IF-1 (Phytoplasma) and a nanobody: which mutations help the interface, and why?

Target, translation initiation factor IF-1 from Phytoplasma (the sequence may be one domain of it): MTNDKVSDAIVVEALPNAKFTLRLPDGRKIIGYISGKIRMSKINILEGDTVQVDHKGRIVYRFIKKEYHK
Binder, the starting nanobody: EVQLVESGGGLVRAGGSLRLSCAASLRSSDLSIIFMGWFRQDPGKEREFVAAINWIGGSTSYPDSVKGRFTISKDNARNAVYLQMNNLKPEDTAVYYCAVDVSRGSSGATYRYWGQGTQVTVSS

This is the structural model for those sequences.
């Protein structure tokens, strides 16, 4: 466990090298990057996804949205 | 488009409580709420973030200045949020604005829709 605190965020844009522009609940934008576990689990982070990000900008979780029918 | 209606502001003594309400009216069926929350502002100052709730996951976010005193909650059926403000202090005096972040415009926009504001005044 690398930290105890995470924040929700919305993925606005995928960037090169597995980085992403994230929108925070307070209206700020930051650059996030995926954790090794996310990468190893073959989880794709897409624009519009809701994720959890730690204080260092590391994306550690992706919320599942019920839109898999399309 | 989205319209927001705030209510619940007023005058309260320090240490007291207020509950703010905000209901969103979505005019398009393809809009979805992403975050909904509250900001506050004194005249001539920058707007300050107060609270937000993630509509899908339900998690809440607060700055340290209000953490432990303010609680945001939601009612999905009414597209509404509530801000319970306890142990109010004179520095909490401000106009409080409800704001919503929706799915349309996700590529660049943050909190596109705002209410007209409701005054909260905390006297010593």
């Amino acid at each position: 466990m690398t930290n105890d605190k995470v924040s929700d965020a919305i993925v606005v844009e995928a960037l090169p090298n597995a980085k992403f522009t994230l929108r925070l609940p307070d209206g700020r934008k930051i650059i996030g990057y995926i954790s090794g576990k996310i990468r190893m689990s073959k989880i794709n982070i897409l624009e519009g996804d809701t994720v959890q990000v730690d204080h260092k900008g590391r994306i550690v979780y992706r919320f599942i949205k019920k839109e898999y029918h399309k | 488009e989205v319209q927001l209606v705030e209510s619940g502001g007023g005058l309260v003594r320090a240490g007291g409580s207020l509950r703010l309400s905000c209901a969103a009216s979505l005019r398009s069926s393809d809009l979805s709420i992403i975050f909904m929350g509250w900001f506050r502002q004194d005249p001539g100052k920058e707007r300050e973030f107060v609270a937000a709730i993630n509509w899908i996951g339900g998690s809440t976010s607060y700055p340290d200045s209000v953490k432990g005193r303010f609680t945001i909650s939601k009612d999905n059926a009414r597209n509404a949020v509530y801000l319970q403000m306890n142990n109010l202090k004179p520095e909490d005096t401000a106009v409080y604005y409800c704001a919503v972040d929706v799915s349309r415009g996700s590529s660049g926009a943050t909190y596109r829709y705002w209410g007209q504001g409701t005054q909260v005044t905390v006297s010593s």

Numbering is sequential along each chain, so the nanobody numbers are not Kabat or IMGT.

The site on IF-1 mixes several kinds of surface. I10, L24 and P25 are nonpolar, D8 is acidic, and R23 and K29 are basic. F63, K65 and Y68 lie in a loop region at the edge. In the starting nanobody, I34 and F35 (CDR1) pack on I10, and F35 also reaches L24 and P25. N54 and S59 (CDR2) hydrogen-bond to D8. In CDR3, D101 forms a salt bridge with R23 and Y111 packs on P25. Both the structures and the verdicts below are computed: "better" and "worse" come from scoring modelled interfaces, not from measuring binding.

Each mutant is built on the baseline, meaning the best design so far.

1. The first mutant is S59H + S103R. S59, in CDR2, hydrogen-bonds to the target's D8, while S103, in CDR3, has no steady contact. The pair is computed to be favorable and becomes the baseline. H59 keeps D8, adds a hydrogen bond to Q52 and packs on F63. The R103 side chain hydrogen-bonds to the backbone of G48, despite sitting near the like-charged K65. The likely reason is reach: both new side chains are larger and still polar. The pose also shifts, so the shares can't be separated.

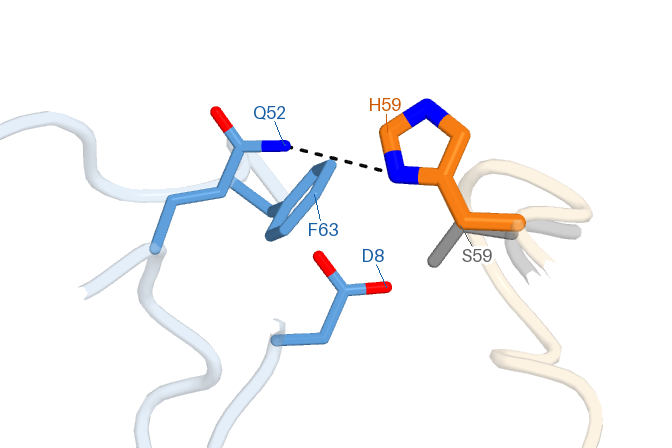
S59H on the binder (old side chain gray, new one orange) with target residues D8, Q52 and F63 in blue. Only one of the repeated predictions is pictured each time, with dashes for its possible hydrogen bonds; the text goes by what most predictions agree on, which may be fewer bonds.

2. Next comes G108E + T110S, both in CDR3. In the baseline, G108 pairs backbone to backbone with G48 of the target, and T110 now packs on I10. Predicted binding is reduced, and the baseline stays. E108 packs on V12 instead, S110 only grazes R23, and the pose shifts. Serine lacks threonine's methyl group, which may explain the weaker packing at 110, but the two mutations can't be told apart here.

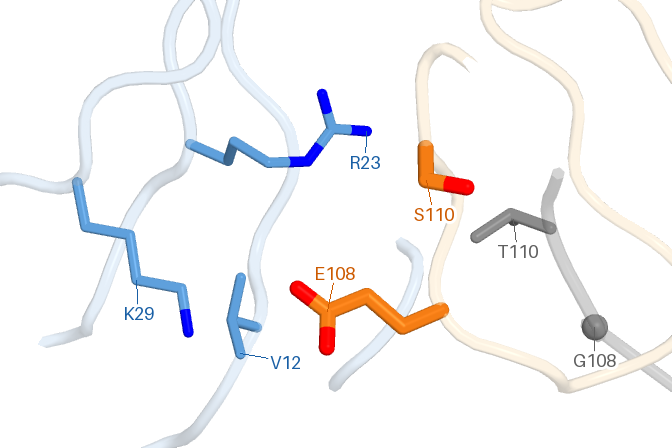
G108E and T110S, with the old binder laid onto the new pose, near target residues V12, R23 and K29.

3. This mutant combines I56T with T110S. I56, in CDR2, packs on the target's F63, and T110 packs on I10. The combination is computed to be strongly unfavorable, so the baseline is kept. The model gives no trustworthy placement for the binder, which means no new contacts can be read. Both mutations trim nonpolar surface, a plausible cause, though neither can be singled out.

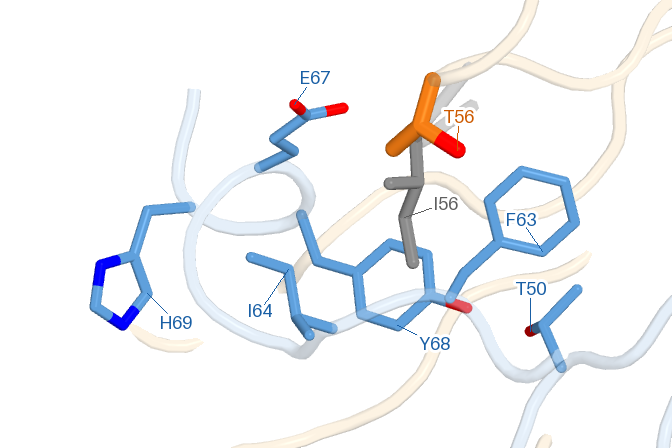
I56T in CDR2, with target residues T50, F63, I64, E67, Y68 and H69.

4. S107Y + R112I changes two more CDR3 positions. S107 has no steady contact; the R112 side chain hydrogen-bonds to the backbone of P25 while lying close to the like-charged R23. Predicted binding is reduced, and the mutant is dropped. Y107 does gain packing on L46 and E47, but I112 touches nothing steadily and H59 loses F63. Isoleucine's side chain cannot hydrogen-bond, so the lost link to P25 may matter more than the relieved charge clash.

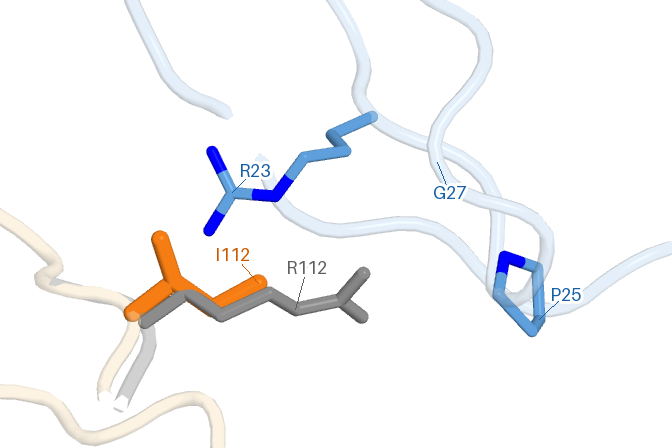
R112I in CDR3, beside target residues R23, P25 and G27.

5. In S32L + T110D, S32 of CDR1 has no steady contact and T110 packs on I10. Computed binding falls sharply, and the baseline stands. With no reliable pose, the new side chains' contacts are unknown. A charged aspartate is a poor match for a nonpolar isoleucine, which makes T110D a reasonable suspect, but S32L is not cleared.

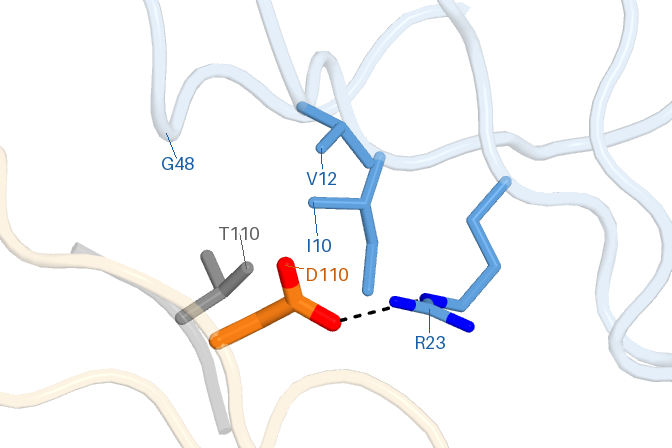
T110D in CDR3, with target residues I10, V12, R23 and G48.

6. D101Y + T110E stays in CDR3. D101 packs on I10 and forms the salt bridge with R23; T110 packs on I10. This mutant, too, is computed to be strongly unfavorable and is not carried forward. Again the model cannot place the binder with confidence. Tyrosine has no negative charge to offer R23, so losing the salt bridge is one likely cost, inseparable from whatever T110E does.

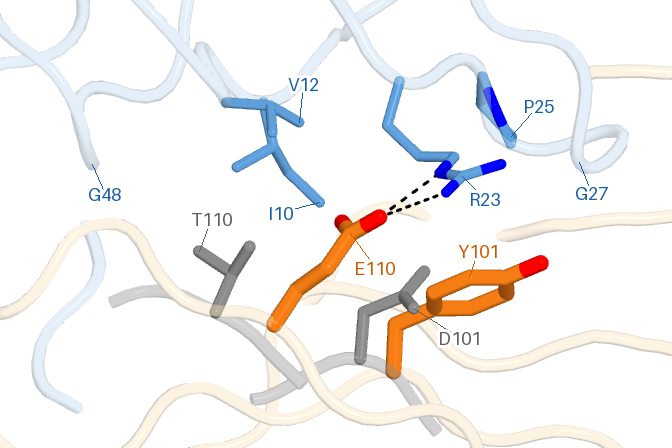
D101Y and T110E, with target residues I10, V12, R23, P25, G27 and G48.

7. I34L + S107T pairs a CDR1 mutation with a CDR3 one. I34 packs on I10 and T50, and S107 has no steady contact. Predicted binding is improved, and this mutant is the new baseline. Yet L34 touches the same two residues, T107 still touches nothing steadily, and R112 even loses its hydrogen bond to P25. The contacts don't explain the gain; a better fit of leucine's differently branched side chain is only a guess.

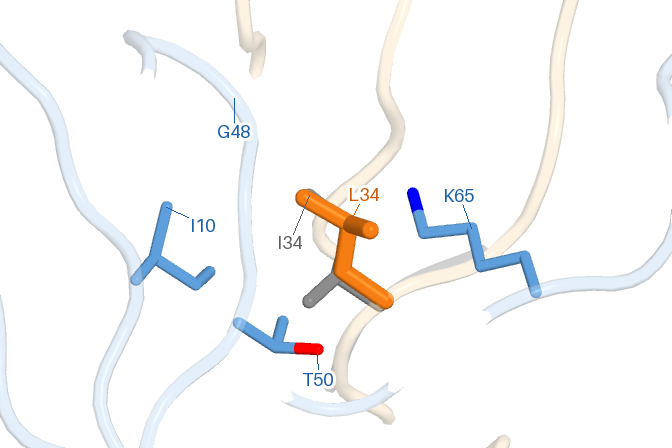
I34L in CDR1, with target residues I10, G48, T50 and K65.

8. With G57S + T110V, the starting points are G57 in CDR2, which just grazes F63, and T110, which packs on I10. The pair is computed to be favorable and is carried forward. S57 hydrogen-bonds to D8 and packs on F63, while V110 packs on I10 and V12. Valine is nonpolar, like the residues it meets, so that side of the change makes chemical sense; how much each mutation contributes stays open.

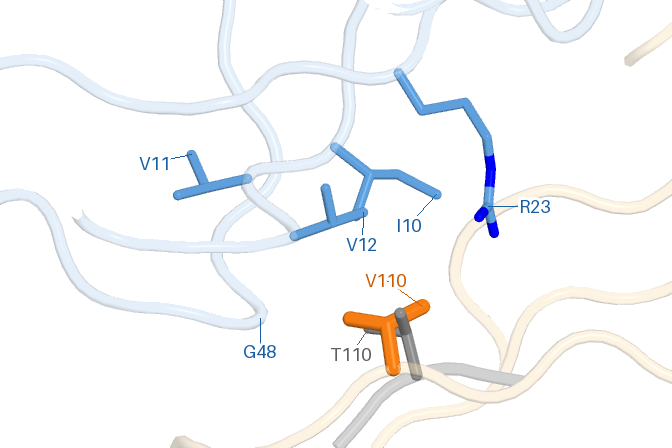
T110V in CDR3, with target residues I10, V11, V12, R23 and G48.

9. L31F is a single mutation in CDR1, at a residue with no steady target contact. Predicted binding is essentially unchanged, so the baseline stays. F31 makes no steady contact either, and a larger side chain that meets nothing has little to add.

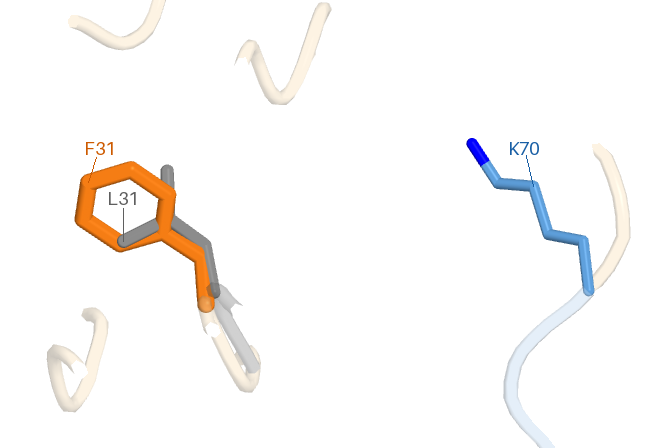
L31F in CDR1, with target residue K70.

10. S106T, also alone, sits in CDR3 where the serine has no steady contact. This one is computed to be neutral, and the baseline is kept. T106 only brushes K65. One extra methyl group near a charged lysine probably offers little.

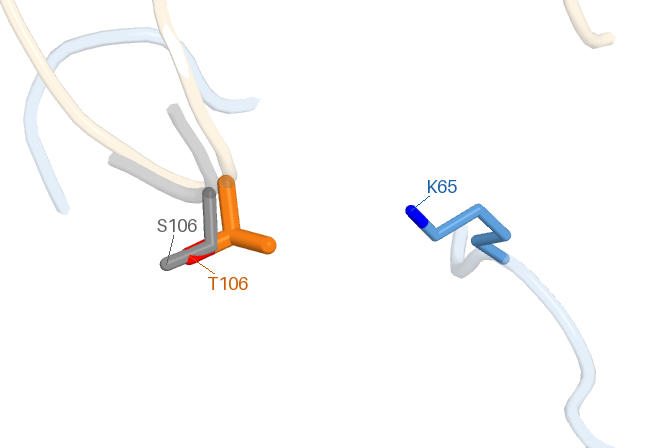
S106T in CDR3, with target residue K65.

11. H59T revisits the CDR2 histidine, which hydrogen-bonds to D8 and packs on both D8 and F63. Predicted binding is reduced, and H59 stays in the baseline. T59 still packs on D8 but loses the hydrogen bond and F63. Because this is a single mutation, the drop belongs to position 59; threonine is smaller and has no aromatic ring to set against F63.

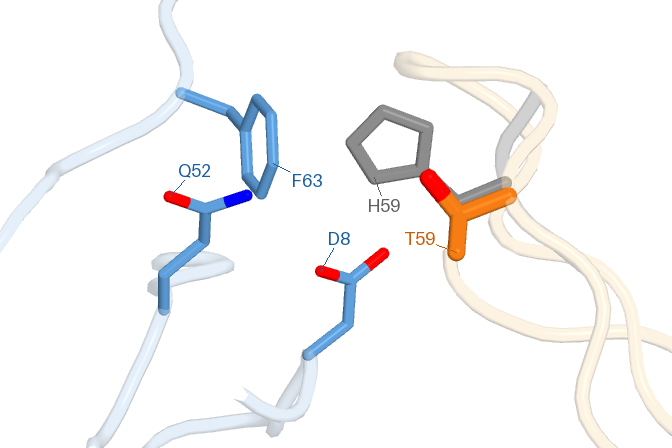
H59T in CDR2, with target residues D8, Q52 and F63.

12. L34I + S57G puts the earlier residues back at two positions. L34 packs on I10 and T50; S57 hydrogen-bonds to D8 and packs on F63. The double mutant is computed to be strongly unfavorable, and the baseline holds. I34 keeps I10 but loses T50, and G57 has no steady contact. Glycine has no side chain to replace what serine does, but the share due to L34I can't be separated.

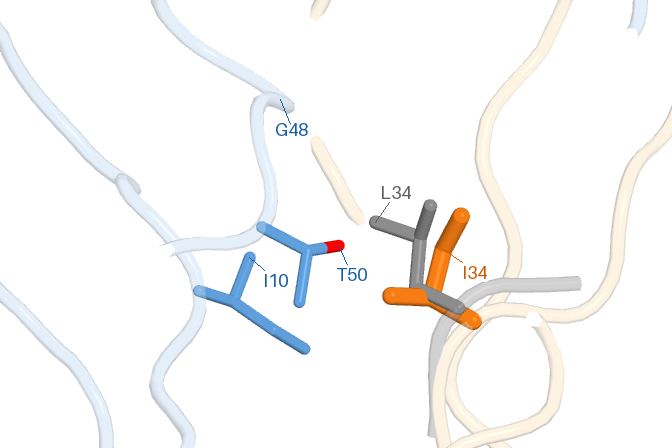
L34I in CDR1, with target residues I10, G48 and T50.

13. D30N + S32A tests the edge of CDR1. D30 has no steady contact, and S32 barely reaches K65. Predicted binding is unchanged, and the baseline remains. Neither N30 nor A32 makes a steady contact, which fits a pair of positions that contribute little directly.

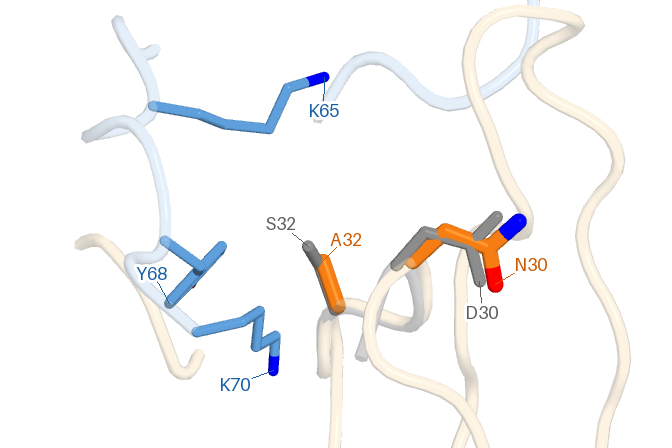
D30N and S32A in CDR1, with target residues K65, Y68 and K70.

14. F35Y + R103L alters two contacting residues. F35 packs on D8, A9, I10 and P25, and the R103 side chain hydrogen-bonds to the backbone of G48. The result is computed to be about even, so the baseline stays. Y35 hydrogen-bonds to D8 and to the backbones of A9 and R23, and still packs on I10 and P25; L103 moves to V12. The pose shifts and S57 loses both D8 and F63. Tyrosine keeps the aromatic ring, which may help the site tolerate it.

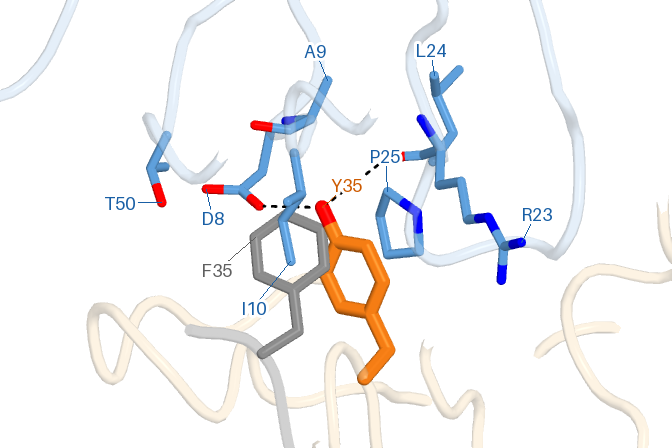
F35Y in CDR1, with target residues D8, A9, I10, R23, L24, P25 and T50.

15. L34D is a single mutation at the CDR1 leucine that packs on I10 and T50. Computed binding drops sharply, and L34 is retained. D34 still touches I10 but not T50; the pose shifts, and D101 and V110 both lose I10. The likely reason is a charged side chain placed against nonpolar surface.

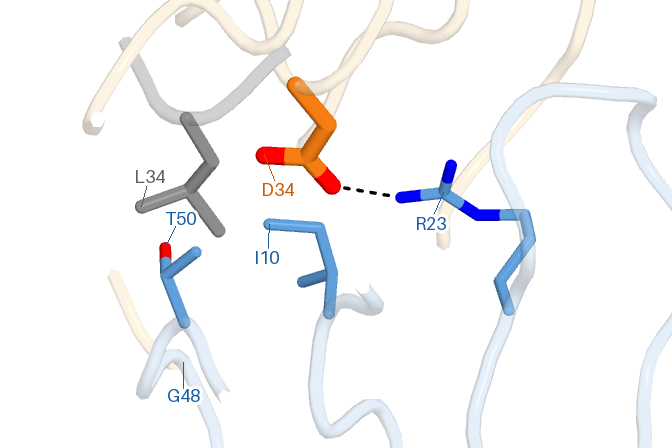
L34D in CDR1, with target residues I10, R23, G48 and T50.

16. R103L + G108D returns to CDR3. The R103 side chain hydrogen-bonds to the backbone of G48, and G108 pairs backbone to backbone with E47. Predicted binding is reduced; the baseline is unchanged. L103 still packs on G48 but loses the hydrogen bond, the backbone of D108 bonds to K29 instead, and D101 and V110 leave I10 as the pose shifts. The lost backbone pairing may contribute, but the blame can't be divided.

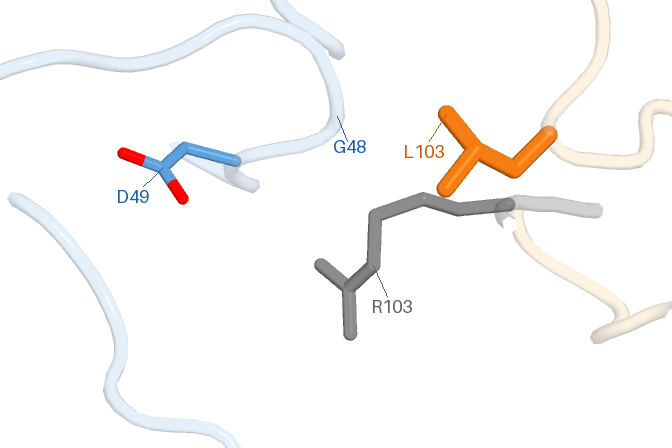
R103L in CDR3, with target residues G48 and D49.

17. S57P replaces the CDR2 serine that hydrogen-bonds to D8 and packs on F63. It is computed to be favorable and becomes the baseline. P57 gives up D8 but keeps F63, and the T107 side chain now hydrogen-bonds to the backbone of E47. Proline's nonpolar ring plausibly suits F63 well enough to outweigh the lost hydrogen bond.

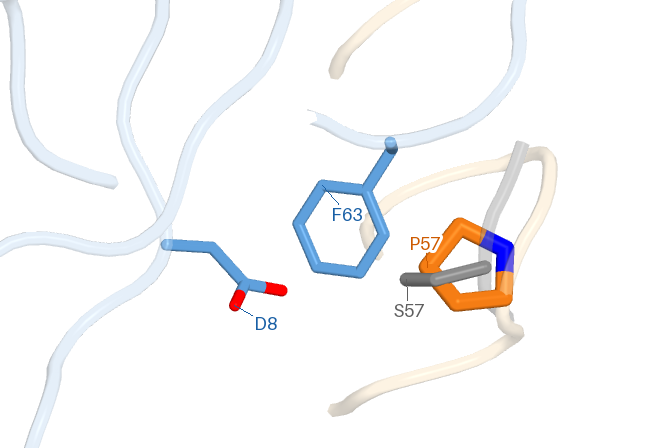
S57P in CDR2, with target residues D8 and F63.

18. S32M + F35E changes two CDR1 residues: S32, which barely meets Y68, and F35, which packs on D8, A9, I10 and P25. The pair is computed to be strongly unfavorable and is rejected. No dependable pose emerges. Glutamate removes the aromatic ring and brings a negative charge towards acidic D8, a likely problem, although S32M changes at the same time.

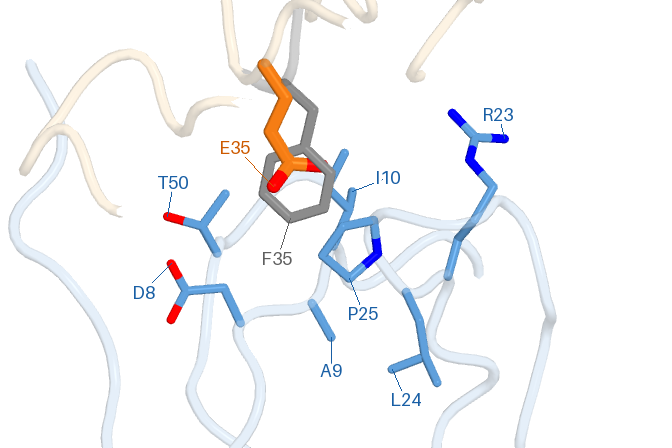
F35E, with the variant laid onto the earlier design's pose, near target residues D8, A9, I10, R23, L24, P25 and T50.

The best design overall is therefore the S57P mutant. Relative to the start it carries I34L, G57P, S59H, S103R, S107T and T110V, and its predicted binding is far better, with a confidently modelled interface.

Final nanobody: EVQLVESGGGLVRAGGSLRLSCAASLRSSDLSILFMGWFRQDPGKEREFVAAINWIPGHTSYPDSVKGRFTISKDNARNAVYLQMNNLKPEDTAVYYCAVDVRRGSTGAVYRYWGQGTQVTVSS

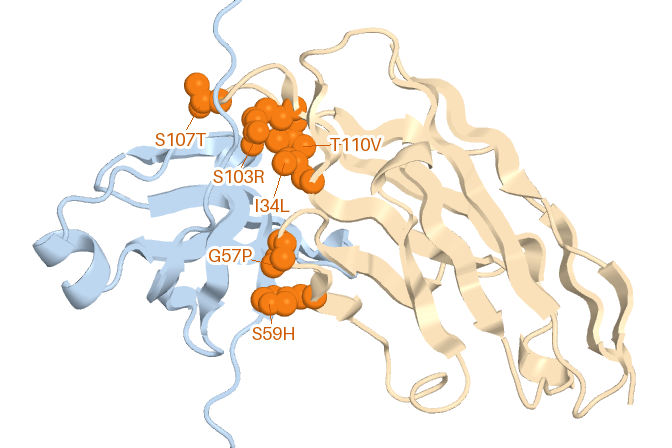
The whole final complex, with the target pale blue, the binder pale orange and the side chains that differ from the start shown as orange spheres.

What does this target want from a binder? The predictions favor a nonpolar center facing I10. Position 34 does best as leucine; aspartate there is strongly unfavorable on its own, and isoleucine looks weaker, though it was only compared alongside other changes. Position 35 wants an aromatic ring: phenylalanine works, tyrosine appears tolerated, and glutamate is suspect. At 110, valine is the favored choice, while serine, aspartate and glutamate appear only in mutants that lose ground, always with a partner mutation.

Around that center, polar groups need matching partners. H59 has the clearest support, serving both D8 and F63, and P57 adds nonpolar contact with F63. Keeping D101 opposite R23 is sensible, as is keeping glycine at 108, where both acidic replacements sit in losing pairs. R103 is useful but perhaps replaceable, since leucine there goes with one neutral and one unfavorable result. Positions 30, 31 and 106 seem to matter little for the mild changes tried. Above all, avoid placing acidic side chains against I10, and avoid trimming the side chains that reach F63.